# Substitutions in a minibinder for flagellar FliJ

The target was the flagellar FliJ protein from Methylococcaceae.

Target sequence: MTLRSKRLAVISNLKAIQEKNALEVLGLSQRKLNDIQTQIDSLKNYRQDYHNKLLQLGSEGNDVAKIQEFRSFMDKLDKAIAGQEQVKRTLEKEVAQRKQEWELKYQNSRSIEKIHSGALKTEQKQAEKREQNQQDESAARIGRNTNFGTNGA

Starting binder sequence: MHMTDEELEDNRKILAEAMKQAGSYEEMEEKINNLDADEELKEELLYLRDLVASLFGGVKLTEENAEEFAEKAVEAYKEKMAQ

Backbone model:
Amino acid sequence: MTLRSKRLAVISNLKAIQEKNALEVLGLSQRKLNDIQTQIDSLKNYRQDYHNKLLQLGSEGNDVAKIQEFRSFMDKLDKAIAGQEQVKRTLEKEVAQRKQEWELKYQNSRSIEKIHSGALKTEQKQAEKREQNQQDESAARIGRNTNFGTNGA
Amino acid sequence: MHMTDEELEDNRKILAEAMKQAGSYEEMEEKINNLDADEELKEELLYLRDLVASLFGGVKLTEENAEEFAEKAVEAYKEKMAQ
Repeated sequence: MTLRSKRLAVISNLKAIQEKNALEVLGLSQRKLNDIQTQIDSLKNYRQDYHNKLLQLGSEGNDVAKIQEFRSFMDKLDKAIAGQEQVKRTLEKEVAQRKQEWELKYQNSRSIEKIHSGALKTEQKQAEKREQNQQDESAARIGRNTNFGTNGA
Repeated sequence: MHMTDEELEDNRKILAEAMKQAGSYEEMEEKINNLDADEELKEELLYLRDLVASLFGGVKLTEENAEEFAEKAVEAYKEKMAQ
């Protein structure tokens, strides 16, 4: 007969594995978010450099066609950044979902461990009670045997 | 083989978690055999796993169906033992 605490230890270990796996998935999603942020920062830096070049061209008296070409490229950069910001928003939602999933697994793991610890304590008290009862029965049997021997003897 | 209602509920939970972590009945058998558990518990879990396979063997194991499949296996066990 397998003790309940041993069954609960198996459950607790399996729940811990589930929590660990959810934490790994969360970590992967966080890395994707960090990577997209790095890409956005790079595009913004490139846009700033290009903006500075446009200011330089304006001070040098360039023709309208060249200024319009720079403005068109600036629009393309802004659209690329906006597109990447939208991807970032999607990744933020994924990270939030993975964090919620991990938190549920964490709470389940803690709940099982509390039940496991309680079962261990109950089983320890029951074992101590059976040992005390056996000692009491042995003492009572020895006492009855001694009394019978003295009285009957 | 006899399992009390409490043992069956604990075994249902173990079975469900093992199914969530396995992708096939063969992987589930390997996972059960590798548990840090005594042989009696492993035999009980393998019996219930065989009931799942008998009931749902044509259906791929997923996290979504694991709890239901474990519940149905325990129900089938109880119904068989009640005869």

Nothing here was measured: all structures and effects on binding are computed predictions.

## N11->H/L35->H

My guess from the modelling was that N11->H/L35->H greatly weakened binding relative to the starting design, which served as the reference. Binder N11, in helix 1, had hydrogen bonded to target R7, while loop residue L35 had rested against target V10 and L14. The variant could not be placed reliably on the target. Histidine may have suited neither the hydrogen bond's geometry nor the nonpolar patch, but the two effects could not be separated. Neither substitution was kept.

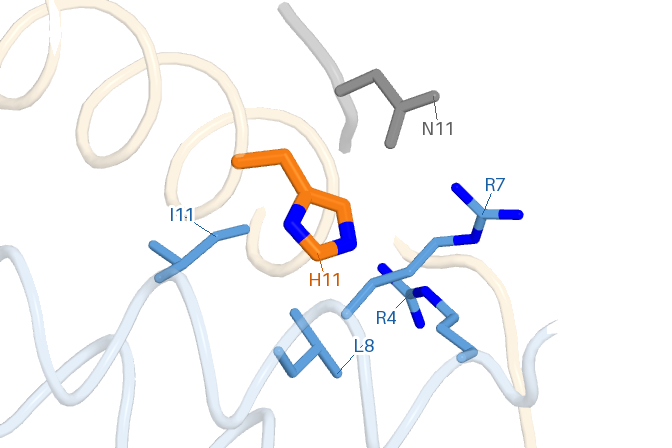
N11->H near target R4, R7, L8 and I11, with the variant laid onto the earlier pose, the old side chain gray, the new one orange and target residues blue. The close-ups each come from a single predicted structure, whose polar contacts are dashed; the description keeps to bonds found in a majority of the models.

## E7->D/M81->Q

Predicted affinity following E7->D/M81->Q was maintained. The shorter aspartate at binder position 7 in helix 1 still lay against target R7 and formed the salt bridge. Position 81, in helix 4, made no lasting contact with either side chain. The reference stayed as it was.

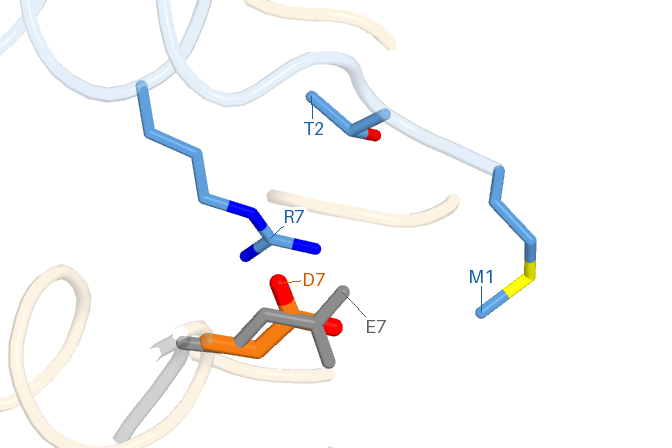
E7->D with target M1, T2 and R7.

## Q21->N

I assessed Q21->N; the binder underperformed the reference in predicted binding. Binder Q21, in helix 1, had hydrogen bonded to the backbone of target L14 and leaned on target Q18. Asparagine retains the amide on a chain one carbon shorter, which may have made those contacts harder to secure in this background. No dependable pose emerged to check this, and the variant was set aside.

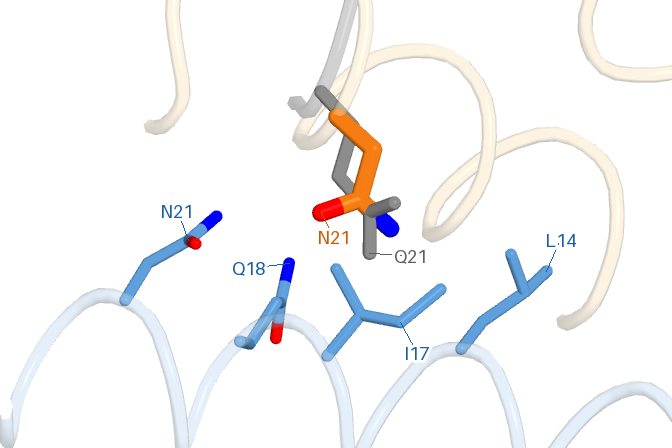
Binder Q21->N with target L14, I17, Q18 and N21.

## D36->N/L41->F

Introducing D36->N/L41->F lowered predicted binding. Binder loop residue D36 had only grazed target V10, whereas L41 in helix 3 had nestled against target T2 and R7. A rigid phenyl ring might have crowded that spot, though the loop's lost charge could also have mattered. The variant's placement was uncertain, and I kept the reference.

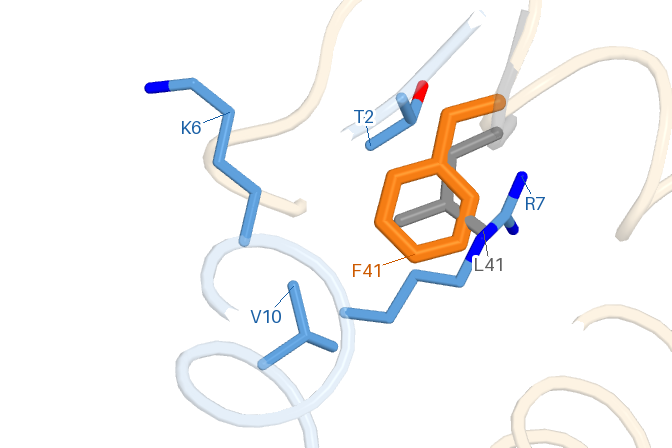
L41->F with target T2, K6, R7 and V10.

## E6->D/E40->D

My guess was that E6->D/E40->D left predicted binding about unchanged. Shortening binder E6 in helix 1 removed its packing and salt bridge with target R4. Shortening E40 in helix 3 exchanged a hydrogen bond to the backbone of target M1 for glancing contact with target M1 and T2. Both interactions therefore looked dispensable, perhaps because exposed polar groups are readily satisfied by water. The variant was not adopted.

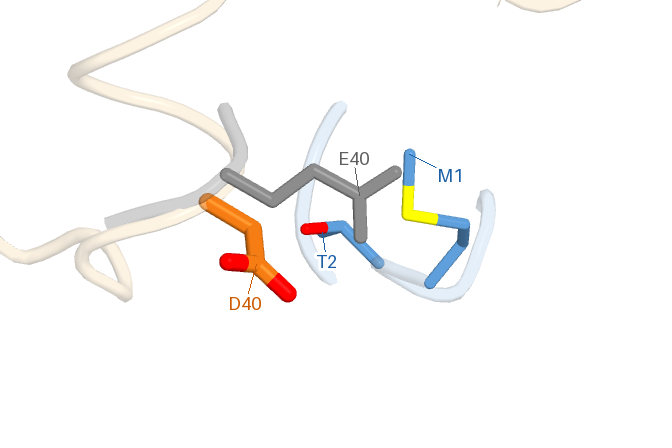
E40->D with target M1 and T2.

## I14->V

Computed affinity following I14->V decreased sharply. Binder I14, in helix 1, had fitted against target R7, V10 and I11. Valine is also branched and hydrophobic but has one carbon fewer, and with it the complex had no convincing arrangement. I inferred that the full reach of isoleucine was needed to fill this patch. I14 stayed.

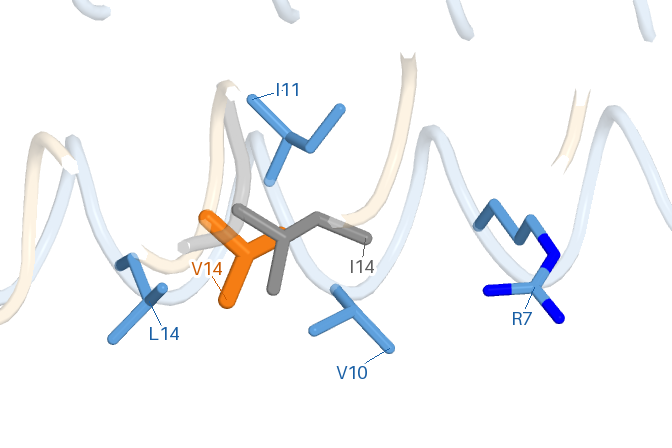
I14->V with target R7, V10, I11 and L14.

## Q21->E/E44->D

I assessed Q21->E/E44->D; modelled binding fell far below the reference. Glutamate cannot donate a hydrogen bond as binder Q21 presumably did to the target L14 backbone. In helix 3, aspartate may have been too short to maintain the salt bridge from binder E44 to target R7. Without a trustworthy pose, either explanation remained possible. Both substitutions were dropped.

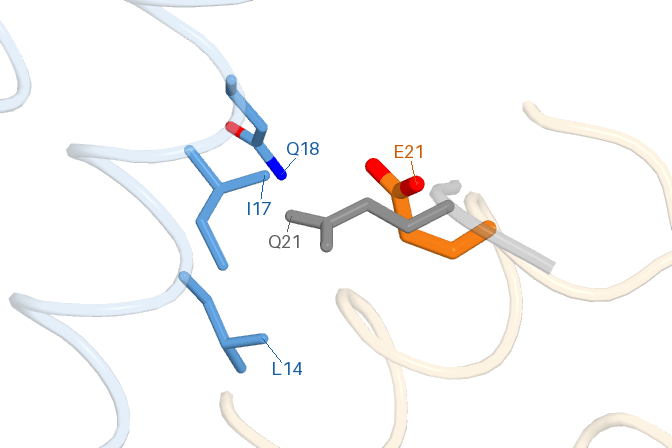
Q21->E with target L14, I17 and Q18.

## L35->S/E40->D

Introducing L35->S/E40->D reduced predicted binding and left the docking unresolved. A small, polar serine could hardly cover target V10 and L14 as binder L35 had, and D40 put the hydrogen bond to target M1 at risk. Since E40->D had been tolerated in another pairing, I suspected the loss of leucine, though it was not tested alone. The reference was retained.

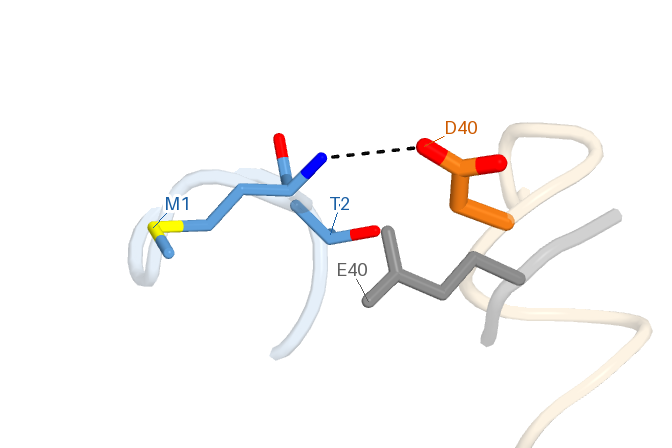
E40->D beside target M1 and T2.

## D10->E

My guess was that D10->E weakened predicted binding. Binder D10, in helix 1, had formed a salt bridge with target R4 while lying against target R7. Glutamate preserved the charge, yet gave no reliable pose. The extra carbon probably misplaced the carboxylate among these arginines, so I kept D10.

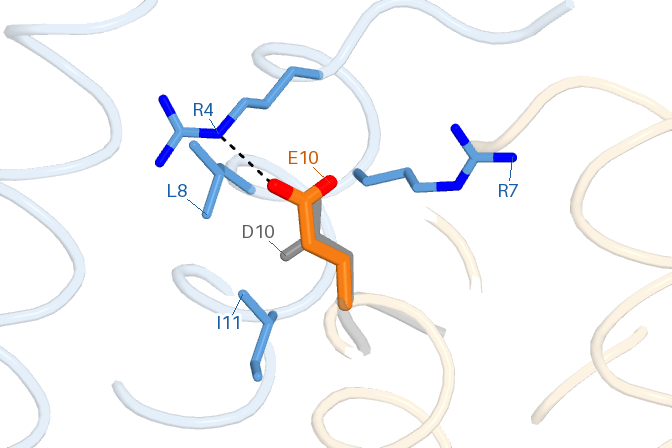
D10->E with target R4, R7, L8 and I11.

## E7->D/K13->W

Predicted affinity following E7->D/K13->W increased. Binder D7 again preserved the packing and salt bridge with target R7. Binder K13, in helix 1, had touched only target I11, but tryptophan spread across target L8, I11 and I112. A broad ring suits such a cluster of aliphatic side chains. The earlier neutral result with D7 pointed toward W13 as the cause, although W13 was not tested alone. This variant became the reference.

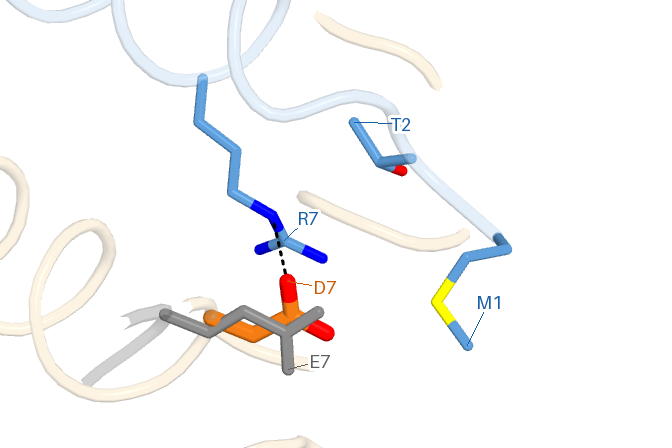
E7->D beside target M1, T2 and R7.

## A18->W

I assessed A18->W; the binder was predicted to underperform the new reference. Binder A18, in helix 1, had scarcely reached target L14. Tryptophan offered much more nonpolar surface, but the variant found no well-defined position on the target. The indole may have been too bulky for the available gap, and it was not kept.

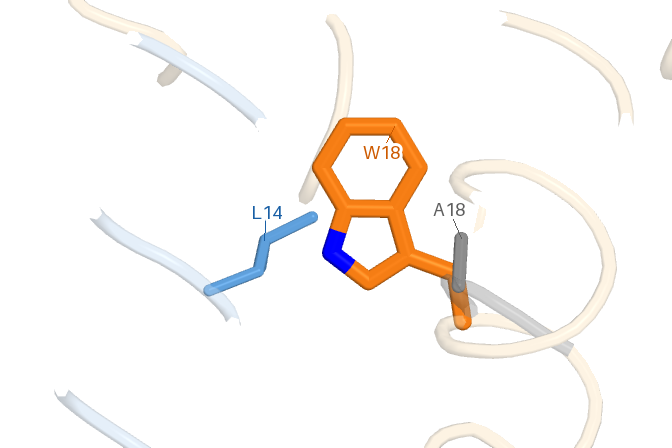
A18->W with target L14.

## A18->L

Introducing A18->L raised predicted binding. Leucine turned alanine's marginal contact into real packing against target L14, while binder L35 lost its own contact with that residue. A medium-sized aliphatic chain apparently filled the gap well enough to outweigh that loss. L18 joined D7 and W13 in the reference.

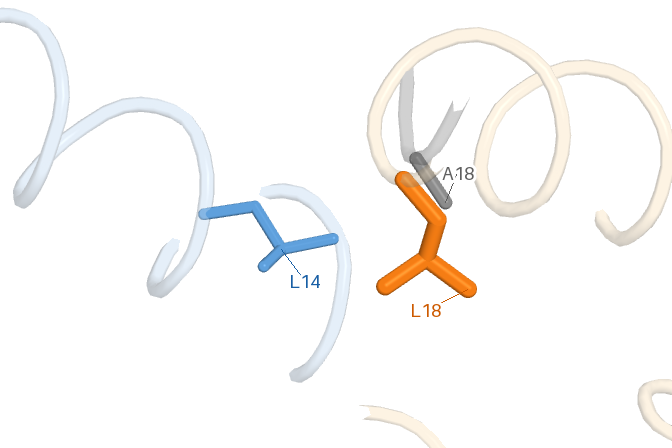
A18->L with target L14.

## N11->W/L18->F

My guess was that N11->W/L18->F weakened computed binding. Binder W11 lay against target R7 but lacked asparagine's hydrogen bond, while F18 reached target V10 as well as L14.

Elsewhere, binder D10 traded packing on target R7 for a salt bridge, binder M3 met target M1, and binder E17 hydrogen bonded to target Q18. However, binder W13 lost target L8 and binder I14 lost target V10. The two rings may have displaced a better fit, and I kept neither.

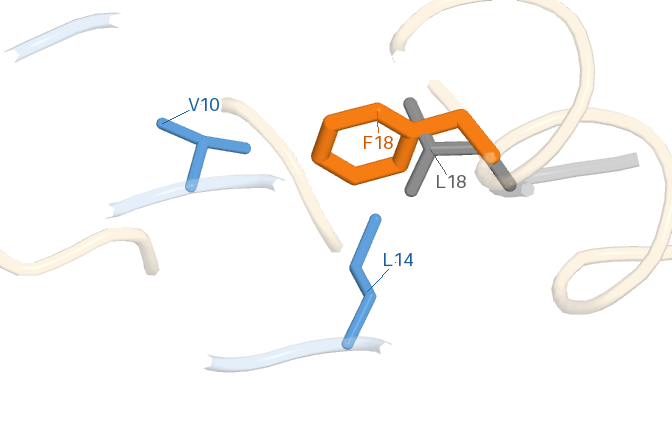
L18->F with target V10 and L14.

## E40->Q/E44->N

Modelled affinity following E40->Q/E44->N decreased steeply. Both helix 3 acids became neutral amides. Binder Q40 lost the hydrogen bond to target M1 and merely brushed target T2, while N44 gave up the salt bridge to target R7. That arginine also lost its hydrogen bond from binder N11, and a new salt bridge from binder D10 evidently did not compensate. I suspected the disrupted network around target R7 and left the reference unchanged.

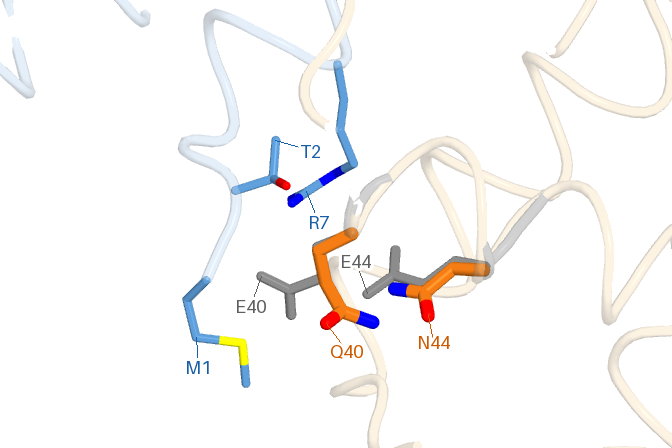
E40->Q/E44->N with target M1, T2 and R7.

## D7->N/E44->I

I assessed D7->N/E44->I; predicted binding fell short of the reference. Binder N7 still lay against target R7, but offered a hydrogen bond in place of a salt bridge. I44 made no sustained target contact, and binder W13 lost target L8. Removing two negative partners from the same arginine was a plausible cause, although their shares were unknown. Both acids stayed.

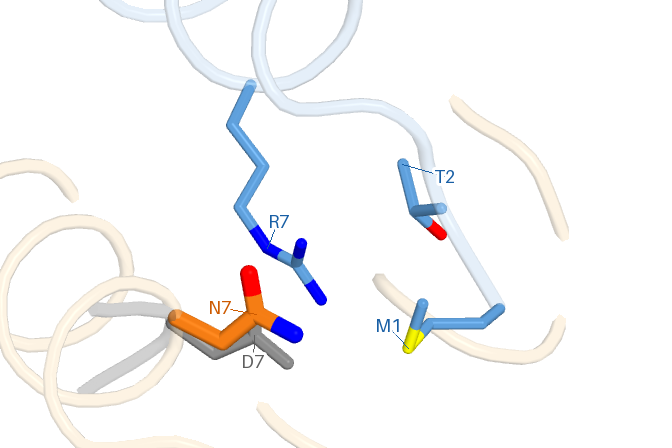
D7->N with target M1, T2 and R7.

## L41->Q/E44->L

Introducing L41->Q/E44->L greatly lowered predicted binding. Binder Q41 only skimmed target T2, K6, R7 and V10, where leucine had sat firmly against T2 and R7. L44 could not replace the salt bridge to target R7.

Binder D10 gained a salt bridge to that arginine, but binder N11 lost its hydrogen bond to it. Binder W13 and D38 also lost their packing on target L8 and T2, respectively. Helix 3 seemed to prefer its original nonpolar and acidic pairing, which I retained.

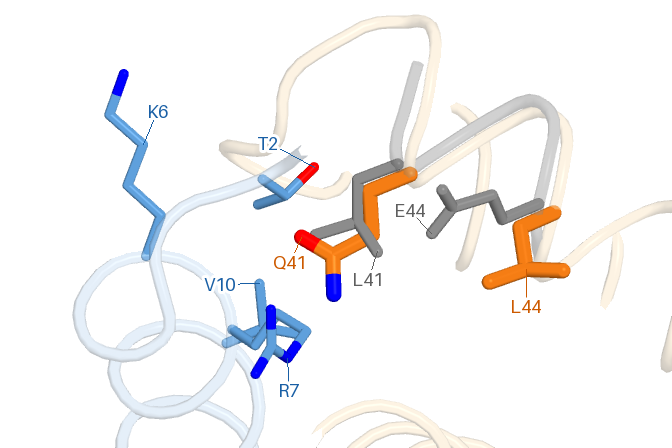
L41->Q/E44->L with target T2, K6, R7 and V10.

## E71->K

My guess was that E71->K left modelled binding essentially intact. Binder position 71, in helix 4, did not engage the target with either charge. The contact between binder W13 and target L8 disappeared here too, suggesting that it was marginal and a poor explanation for the earlier declines. The reference kept E71.

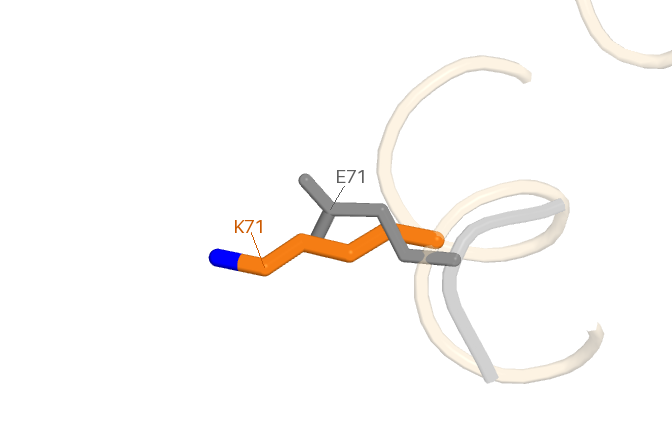
E71->K, with no target residue close enough to be drawn.

## Q21->N/K31->W

Predicted affinity following Q21->N/K31->W increased. Binder N21 kept the backbone hydrogen bond to target L14 and the packing on target L14 and Q18, and added a hydrogen bond to Q18. In helix 2, binder K31 had made no persistent contact, whereas W31 covered the hydrophobic target residues L14 and I17. Elsewhere, binder W13 reached target K15, binder E17 hydrogen bonded to target Q18, and binder E63 formed a salt bridge with target K105.

Q21->N alone had been unfavorable in the starting design. The new ring or the intervening substitutions may have helped seat the shorter amide, or W31 may simply have outweighed its cost. Both substitutions entered the reference.

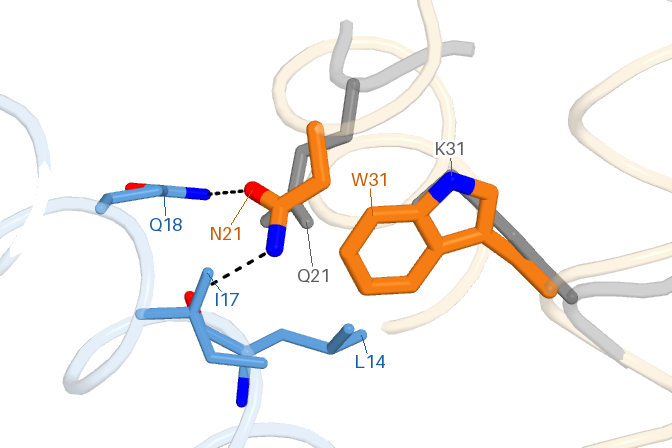
Q21->N/K31->W with target L14, I17 and Q18.

## K20->I

I assessed K20->I; the binder outperformed the reference in predicted binding. Binder K20, in helix 1, had placed a positive charge near target K15. Isoleucine removed that charge and settled against target Q18. Relief of repulsion and added packing could both have contributed, and I20 was carried forward.

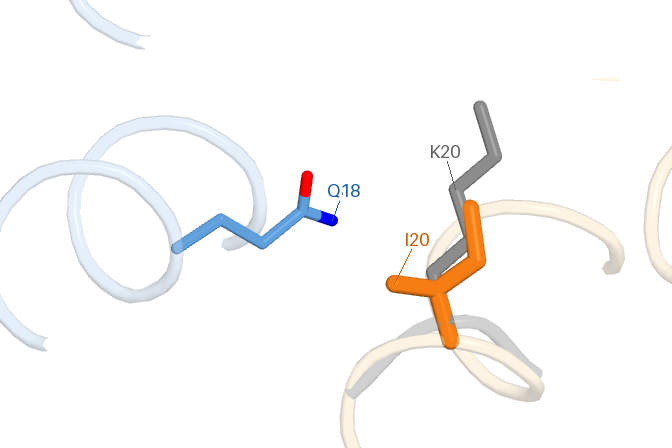
K20->I with target Q18.

## The resulting design

The best design carried E7->D/K13->W/A18->L/K20->I/Q21->N/K31->W. It was predicted to bind far better than the starting design, with a confidently modelled interface.

Final binder sequence: MHMTDEDLEDNRWILAELMINAGSYEEMEEWINNLDADEELKEELLYLRDLVASLFGGVKLTEENAEEFAEKAVEAYKEKMAQ

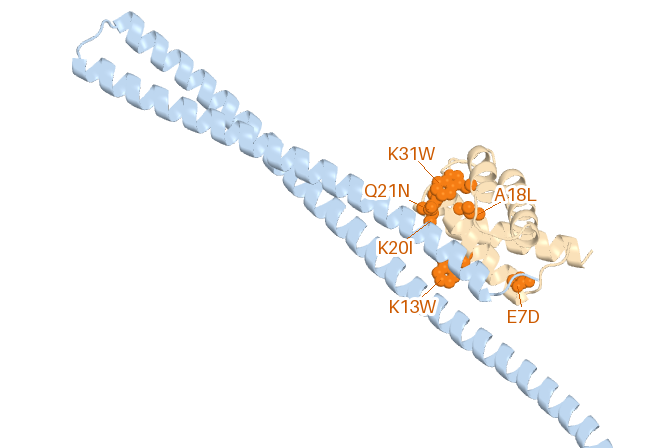
The whole final complex, with the target pale blue, the binder pale orange and side chains that differ from the start as orange spheres.

## What the predictions favored for FliJ

The predictions favored close hydrophobic coverage of the target's N-terminal helix. Binder I14 fitted against target R7, V10 and I11, with L18 on target L14, L35 on target V10 and L41 on target T2 and R7. Tryptophans at binder positions 13 and 31, each introduced in a pair, extended coverage to target I112 and I17. Size mattered: valine seemed too small at position 14, and leucine did better than alanine or tryptophan at 18.

Around target R4 and R7, the predictions favored acids and a precisely placed amide. The binder tolerated either acid at position 7, preferred aspartate at 10, and did best with N11 and E44 retained. Every variant replacing N11 or E44 fared worse, though each carried a second substitution. Near target K15 and Q18, the favored arrangement was acidic binder E17, nonpolar I20 and a neutral amide at 21, whose best length appeared to depend on its surroundings.

The changes to avoid, by these predictions, were stripping acids from around target R7, placing lysine beside target K15, putting aromatic bulk at binder position 18, and making binder L35 or L41 polar. Shortening binder E6 and E40, or changing the noncontacting positions 71 and 81, made little computed difference.